# Mutating a minibinder against 3-dehydroquinate dehydratase

A phenylalanine sits in a loop of Pseudomonas 3-dehydroquinate dehydratase, an aromatic ring in a site rich in glycine and arginine. This site is the target of a 91-residue helical minibinder.

Target sequence: MPRTLRPLLLAALPLALYAGWSLSSTAQAATQSVQVRDLRIGEGRPKIIVSTSGKTAEQVLEQGRAAAASPAVDLLELRLDLLAFATDADQVAALGRQLVQTLGGKPLLLTFRSRREGGAGELDDAAYAALYGKLLQAGFADLLDVEMRRDERRVKALVVEAHKTGAKVILSSHDFQGTPTNADMLGRLQRQQALGADILKLAVMPRDGGDVARLLQVTWTQHQRSPRPLLIMAMGGVGAVSRLAGETFGSALTFGSQGQASAPGQIEADVLHQTLEALHRTRQPSS

Starting binder sequence: MTRASLIAAKAKLERAARGPRKEFEFMQSLQQWLQREDEKAKTQPVSANSKETAEKLYAAMQLFADNAGESPAIMKQILEILQEGIEKSDD

Co-folded model of the target and the binder:
């Protein structure tokens, strides 16, 4: 009788699956933090990103000094696509090194946002990959935003290259046409994870509060099925709550603006920080 | 971007800004129009004024995409950029 083979195989497989399930159910599927310098993304309240808007190195450096001085700003995103010299890798690298010094230990995220994804940039996939490759080799970047809809082979190669240089990768998708089905949104996040992203990013355009509710459900579902940090939001004033609610639903990052650069109605980083801290305190035991 | 295209885009966006779901319809229409204009630019010369107008519009869209911005203020800014583009167009 193959008792030892059958019971061992059956016992090993069901017990491993059952034990894995039981261990997951006793621990909240906590975000596994991604550490960048002293910043722990996925621990505590959501971390606040502020993006540059400058066209010149001096405008960007002024924005870097403001971000460095603000206790509300956790990391700076350099928007390469907005620079007057966006495709000049040597000038970009020189600026990046100056920004790292200016930021005094706060992480630097590099982003070239294409027009298709809501930015100003217009590089084909080969030129996009070549620019990022040169900037990674320059060695100053802490994180890189890679658009998932670019050529998949080049996306995979950029993720590998970023990791070899010590940079973390955000894979991103933006949808100005609406809020896709929950299955589609979860599928995009699964693909980002499969491509090797350290952080998963999704931004959608809601029609109404129903779409925002679906986006928040997707955030929670993704948080429960994977420990990877999330940066997920619904755009517009209708979606503003999604930028505040990350600790509850599992988004580890959010965007704010700095005061001098704010357009009317942007959530300023100071206000965002105070709100996130207040929500965080309600989750803490009384001392 | 022709003067006629700018005028038609601005009128469509003005209607969206007064309607229900104004953020959604406004930004969806703007992105679709900009993408069509970018496609035309692959086969047609682009004036300096048209390039500047497109850059300003995409910069305003970035404020919307990365921040929880006040939609009426950003939509007003976009309509003003379109009006400036109309005034500078020489089609």
């Amino acid at each position: 009788m193959p008792r030892t083979l059958r019971p061992l195989l059956l016992a090993a497989l069901p017990l491993a699956l059952y034990a894995g399930w039981s261990l997951s159910s006793t621990a909240q599927a906590a975000t596994q933090s991604v550490q960048v310098r002293d910043l722990r993304i996925g621990e505590g309240r959501p971390k606040i990103i502020v993006s540059t808007s400058g066209k010149t190195a001096e405008q960007v450096l002024e924005q870097g000094r403001a971000a460095a001085a603000s206790p509300a700003v956790d990391l700076l995103e350099l928007r390469l696509d907005l620079l007057a010299f966006a495709t000049d890798a040597d000038q970009v690298a020189a600026l990046g090194r100056q920004l790292v010094q200016t930021l005094g230990g706060k992480p630097l995220l590099l982003t070239f946002r294409s027009r298709r994804e809501g930015g100003a940039g217009e590089l084909d996939d080969a030129a996009y990959a070549a620019l990022y490759g040169k900037l990674l080799q320059a060695g100053f970047a802490d994180l890189l935003d890679v658009e998932m809809r670019r050529d998949e082979r080049r996306v995979k190669a950029l993720v590998v290259e970023a990791h070899k240089t010590g940079a973390k990768v955000i894979l991103s998708s933006h949808d100005f046409q609406g809020t896709p089905t929950n299955a589609d949104m979860l599928g995009r996040l699964q693909r980002q994870q499969a491509l090797g992203a350290d952080i998963l990013k999704l931004a959608v355009m809601p029609r109404d509060g129903g779409d925002v509710a679906r986006l928040l459900q997707v955030t929670w579902t993704q948080h429960q099925r994977s420990p990877r940090p999330l940066l997920i939001m619904a755009m517009g004033g209708v979606g503003a709550v999604s930028r505040l609610a990350g600790e509850t639903f599992g988004s580890a990052l959010t965007f704010g603006s700095q005061g001098q650069a704010s357009a009317p109605g942007q959530i300023e980083a100071d206000v965002l920080h105070q709100t996130l801290e207040a929500l965080h305190r309600t989750r803490q035991p009384s001392s | 971007m022709t003067r006629a295209s700018l005028i038609a885009a601005k009128a469509k966006l003005e209607r969206a800004a007064r309607g229900p779901r104004k953020e959604f319809e406004f930004m969806q229409s703007l992105q679709q129009w900009l993408q069509r204009e970018d496609e035309k630019a692959k086969t047609q010369p682009v004036s300096a004024n048209s390039k500047e107008t497109a850059e300003k519009l995409y910069a305003a869209m970035q404020l919307f995409a990365d921040n929880a911005g006040e939609s009426p203020a950003i939509m007003k800014q976009i309509l003003e950029i379109l009006q400036e583009g109309i005034e500078k167009s020489d089609d």

All structures here are computed, so every effect on binding is a prediction rather than a measurement. Each step mutates the reference, the best design so far, and is compared with it.

## Step 1: D38Y/E70L

The D38Y/E70L variant is predicted to bind far worse than the starting design, which remains the reference. Binder Asp38, in helix 2, forms a salt bridge with target Arg115, while loop residue Glu70 lies against target Pro264 and Gly265. The variant cannot be placed reliably. Losing two acids near an arginine-rich site may hurt, but their effects are not separated.

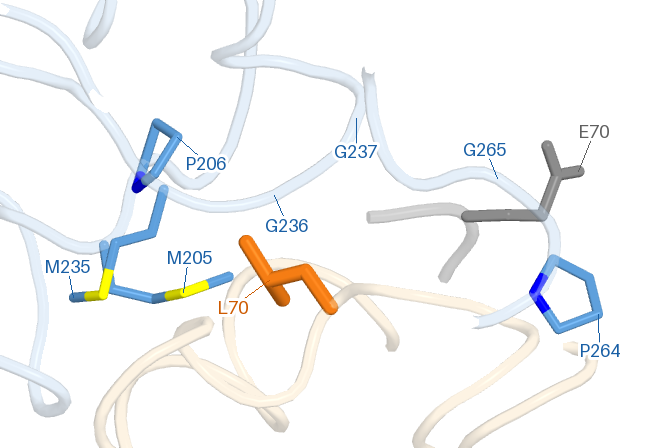
E70L overlaid on the reference pose, with the old side chain gray, the new one orange and target residues, including Pro264 and Gly265, blue. Throughout, dashed lines are the polar contacts of just the one model drawn; only those that persist from model to model count as bonds in the text.

## Step 2: E23T

With E23T, predicted binding is far worse, and the mutation is dropped. From helix 2, binder Glu23 rests on target Gly236 and hydrogen-bonds to the backbone of Gly237 and Val238. Carboxylates suit backbone NH groups, and threonine is probably too short to reach them, though the variant gives no dependable structure to check.

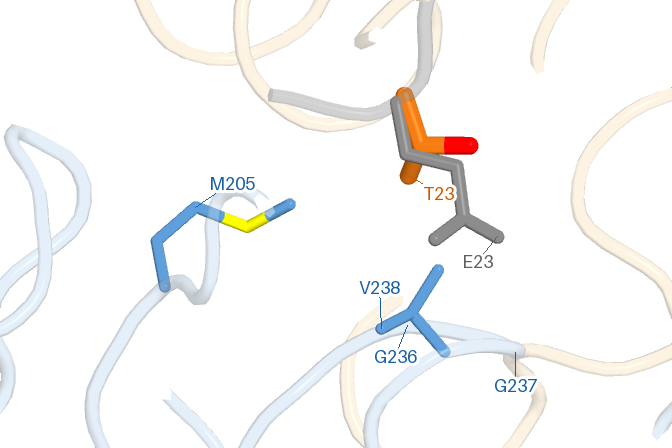
E23T overlaid on the reference pose beside target Gly236, Gly237 and Val238.

## Step 3: E23V/A65Y

E23V/A65Y is predicted to bind far worse and is set aside. Valine cannot make the side-chain hydrogen bonds of binder Glu23. Binder Ala65, in helix 3, touches target Phe176 and hydrogen-bonds through its backbone to Arg243, so tyrosine may crowd a close approach. Either mutation could be responsible, and the variant's placement is uncertain.

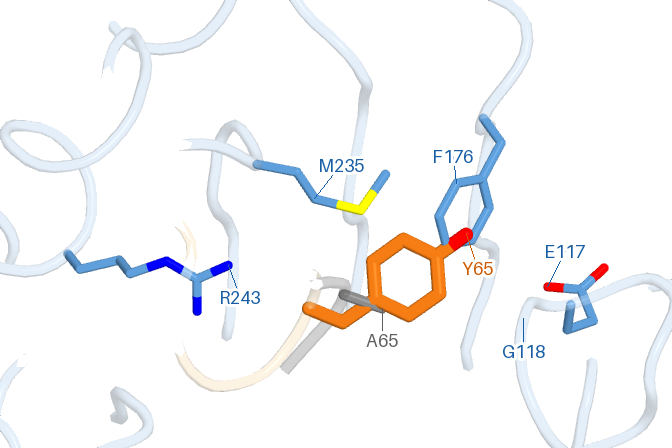
A65Y overlaid on the reference pose near target Phe176 and Arg243.

## Step 4: Q31F

Q31F gives a design predicted to bind far better, and it becomes the reference. Binder Gln31, in helix 2, touches target Phe176 and hydrogen-bonds to Gln177 and the Arg116 backbone. Phe31 gives up those bonds and packs against all three residues. The ring's broad nonpolar surface is apparently worth more here than hydrogen bonds for which water competes.

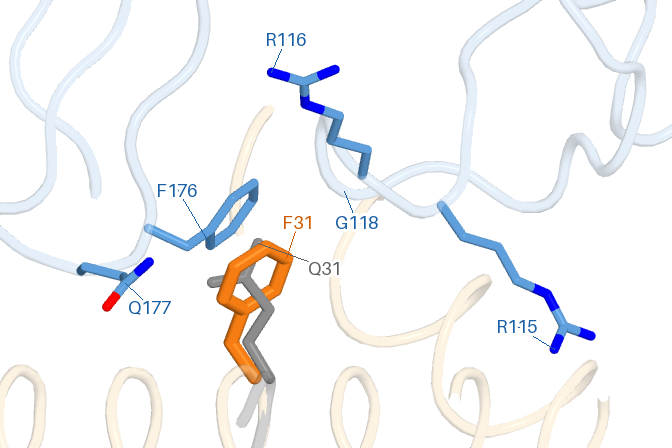
Q31F with target Arg116, Phe176 and Gln177.

## Step 5: E70Q

The E70Q variant is predicted to bind far worse, so Glu70 stays. In the current reference, this binder loop residue contacts target Ala263 and Gln266. Glutamine keeps the shape but removes the charge, and no reliable complex results. Longer-range electrostatics may matter, but Glu70 has no salt bridge, and its contacts do not explain the loss.

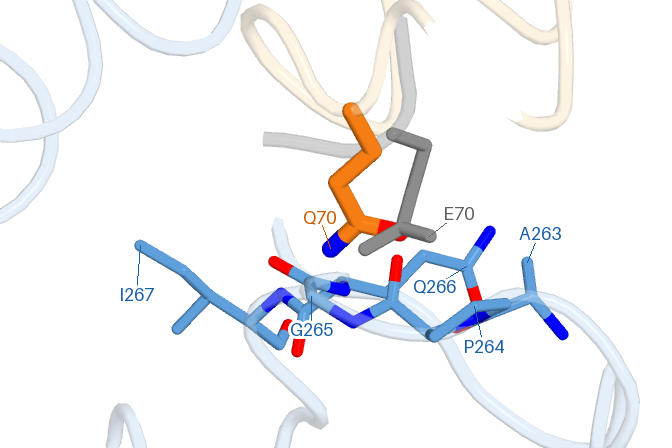
E70Q overlaid on the reference pose beside target Ala263 and Gln266.

## Step 6: A17L/R21H

Predicted binding is far worse with A17L/R21H, and neither mutation is kept. Binder Ala17, in helix 1, has no consistent contact with the target. Binder Arg21, in a loop, lies against target Arg207 despite their like charges and pairs with target Asp208. Losing that salt bridge is one plausible cause and disturbing the binder's fold with leucine another; the variant's structure is too uncertain to decide.

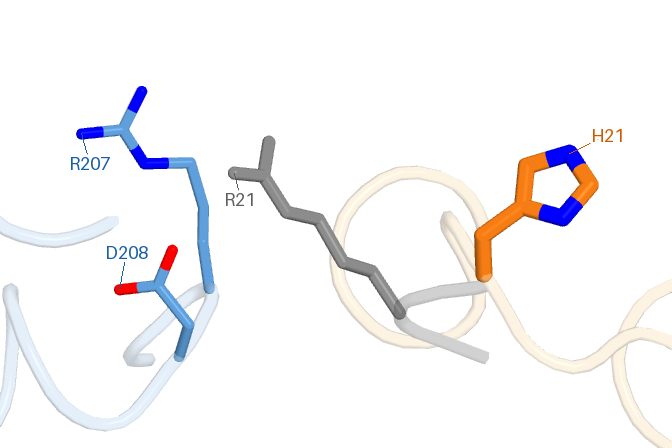
R21H overlaid on the reference pose with target Arg207 and Asp208.

## Step 7: Q28R/E55F

Q28R/E55F is predicted to bind better and becomes the reference. In binder helix 2, Arg28 still leans on target Gln177 but loses the hydrogen bond Gln28 makes to its backbone. In helix 3, Glu55 only grazes target Arg115, whereas Phe55 meets target Lys55, Leu82 and Ala120. The added nonpolar contact is a reasonable explanation, although neither mutation is tested alone.

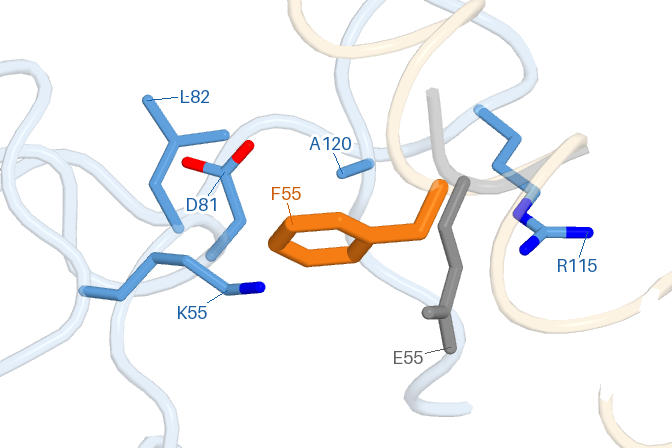
E55F with target Lys55, Leu82, Arg115 and Ala120.

## Step 8: R28V/A68S

R28V/A68S leaves predicted binding about the same, and the reference stands. Binder Val28 touches target Gln177, as arginine does. In the binder loop, Ala68 contacts target Arg243 and Ile267; Ser68 contacts Ala240 and Arg243 and forms a main-chain hydrogen bond with the Gly237 backbone. Both positions may be tolerant, or their effects may cancel.

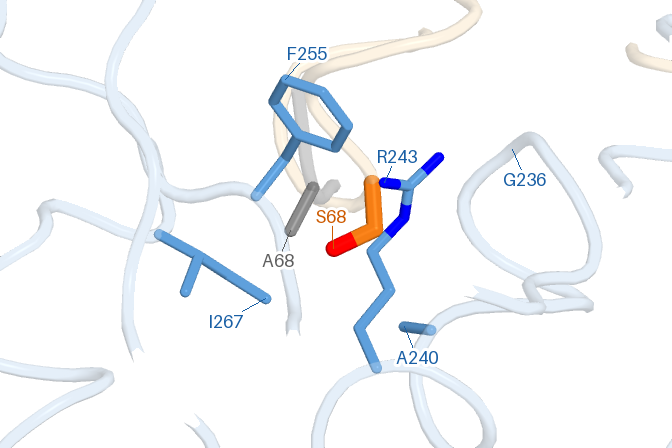
A68S with target Ala240, Arg243 and Ile267.

## Step 9: D66N/N67Q

With D66N/N67Q, the design is predicted to bind better, and both mutations are carried forward. Binder Asp66, in helix 3, forms a salt bridge with target Arg79 but also sits near the negative Glu77. Asn66 loses that bridge and a backbone hydrogen bond to target Arg243, stays against Phe255 and gains a hydrogen bond to Ser51. A neutral amide may suit this patch of mixed charge.

In the adjoining binder loop, Asn67 rests on target Ser257, while Gln67 only brushes Arg243 and Gln266. Each mutation's share of the gain is unknown.

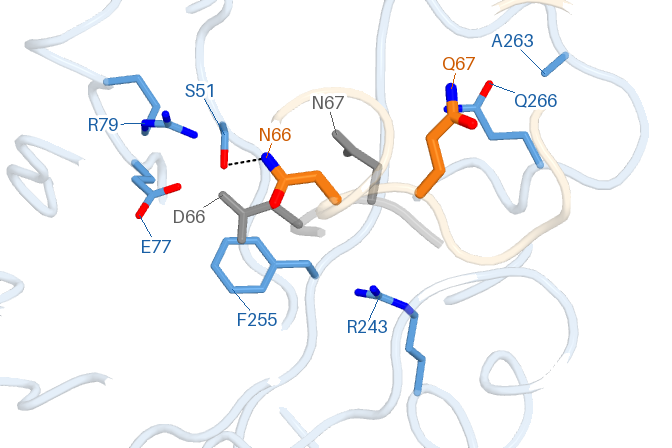
D66N/N67Q with target Ser51, Glu77, Arg79, Arg243, Phe255 and Gln266.

## Step 10: Q67I

Q67I is predicted to bind far worse, so Gln67 is retained. This binder residue's faint contacts with target Arg243 and Gln266 do not account for so large an effect, and the variant cannot be positioned with confidence. A nonpolar, β-branched side chain might disturb a loop shape that asparagine and glutamine both allow.

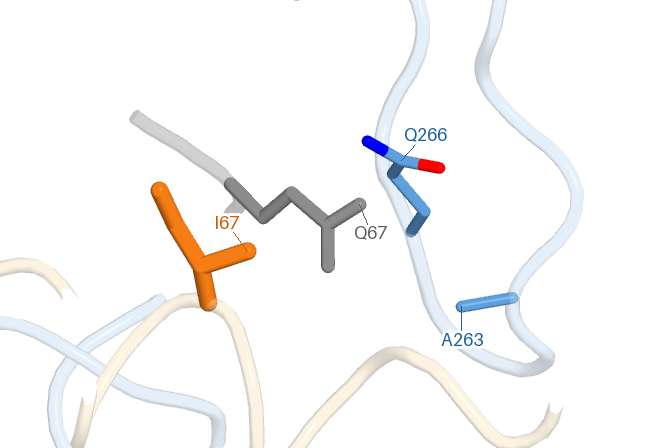
Q67I overlaid on the reference pose near target Ala263 and Gln266.

## Step 11: F24R

The F24R variant is predicted to bind worse and is not kept. Binder Phe24, in helix 2, covers target Met205, Pro206 and Arg207. Arg24 preserves these contacts and hydrogen-bonds to the target Gln177 backbone, but brings its positive charge close to Arg207. Repulsion and the loss of the ring seem to outweigh that bond and the contacts gained by binder Met27 and Gln62.

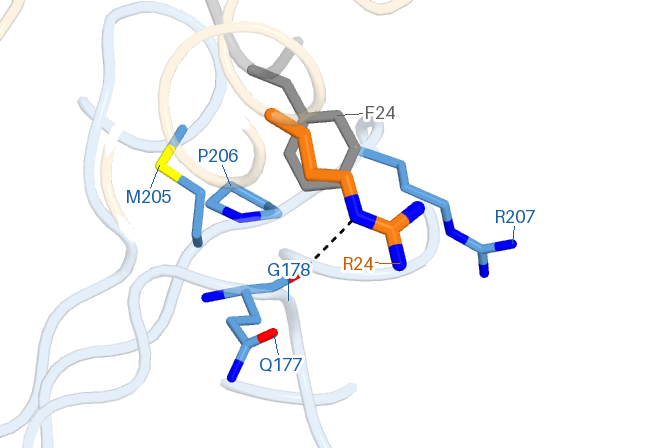
F24R with target Gln177, Met205, Pro206 and Arg207.

## Step 12: F31L

F31L makes predicted binding far worse, and Phe31 stays. Where the binder's ring lies against target Arg116, Phe176 and Gln177, leucine merely skims Arg115, Phe176 and Gln177. Other contacts shift too: some appear, but binder Arg28 and Gln32 lose target Gln177, and binder Phe24 loses Met205. Taken with step 4, this suggests that position 31 needs the size and flat face of a ring, beyond simple hydrophobicity.

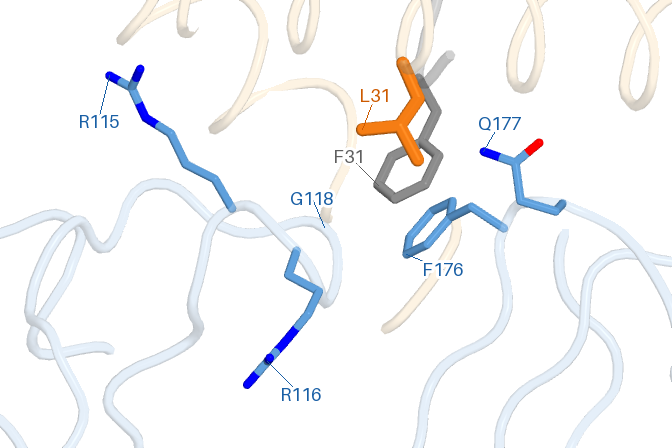
F31L with target Arg115, Arg116, Phe176 and Gln177.

## Step 13: Y58E/E70L

Y58E/E70L is predicted to bind far worse, leaving the reference unchanged. Binder Tyr58, in helix 3, lies across target Arg115, Gly119 and Ala120, a surface glutamate probably covers poorly. Binder Glu70 now only grazes target Ala263 and Pro264, yet replacing it alone is costly in step 5. No trustworthy complex emerges, and the loss cannot be assigned to either mutation.

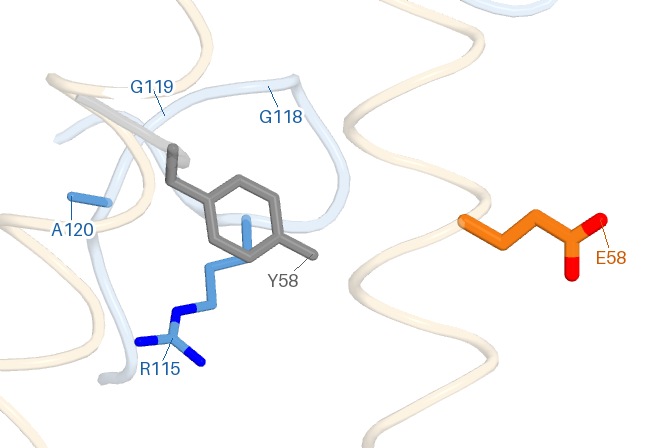
Y58E overlaid on the reference pose with target Arg115, Gly119 and Ala120.

## Step 14: F24Y/A68Y

F24Y/A68Y is predicted to bind about as well as the reference, which is retained. Binder Tyr24 keeps phenylalanine's contacts with target Met205, Pro206 and Arg207. Binder Tyr68 exchanges alanine's contact with target Ile267 for Ala240 and Arg243. Unless the effects offset each other, position 24 accepts either ring and position 68 has room to spare.

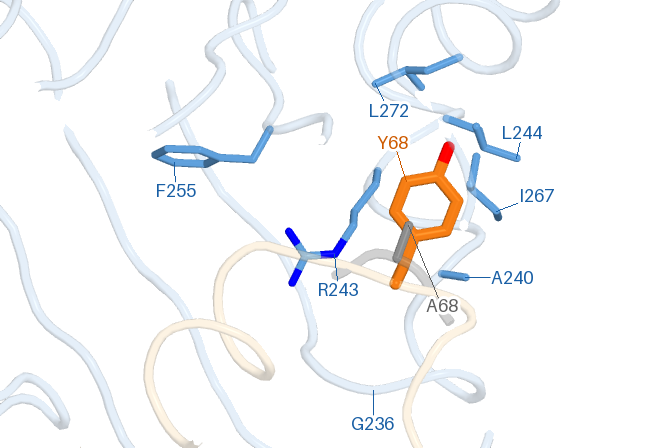
A68Y with target Ala240, Arg243 and Ile267.

## The design with Q28R/Q31F/E55F/D66N/N67Q

The best design of the series carries the mutations from steps 4, 7 and 9 and is predicted to bind far better than the start, with a confidently modeled interface.

Final binder sequence: MTRASLIAAKAKLERAARGPRKEFEFMRSLFQWLQREDEKAKTQPVSANSKETAFKLYAAMQLFANQAGESPAIMKQILEILQEGIEKSDD

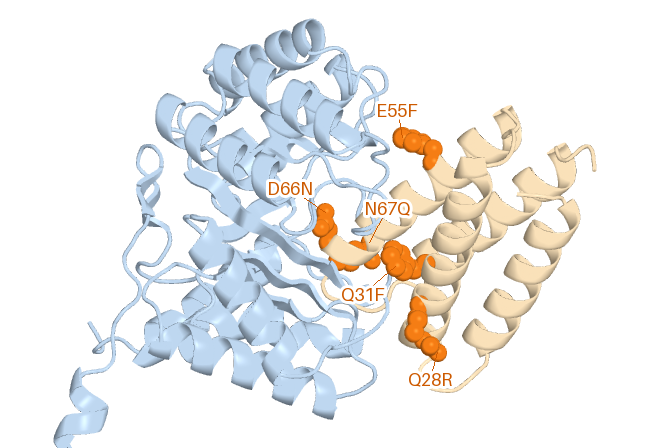
The final complex, with the target pale blue, the binder pale orange and the side chains that differ from the start as orange spheres.

## What this target wants from a binder

The predictions favor aromatic side chains on binder helices 2 and 3. The clearest case is Phe31, against target Arg116, Phe176 and Gln177. A ring also suits position 24, over target Met205 to Arg207, while Phe55 and Tyr58 flank target Ala120, though neither is tested alone. Binder Met61 on target Phe176 and binder Phe64 on Met205 and Met235 add nonpolar contact but are never varied.

Among the binder's polar residues, the predictions favor glutamate at 23, for the target backbone at Gly237, and at 70, for less evident reasons. Paired mutations give weaker support for amides at 66 and 67 and for keeping Arg21, Asp38 and a small Ala65. Positions 28 and 68 appear more permissive.

The binder changes predicted to hurt are leucine or glutamine in place of the ring at 31, arginine at 24 beside target Arg207, isoleucine at 67, and the loss of Glu23 or Glu70.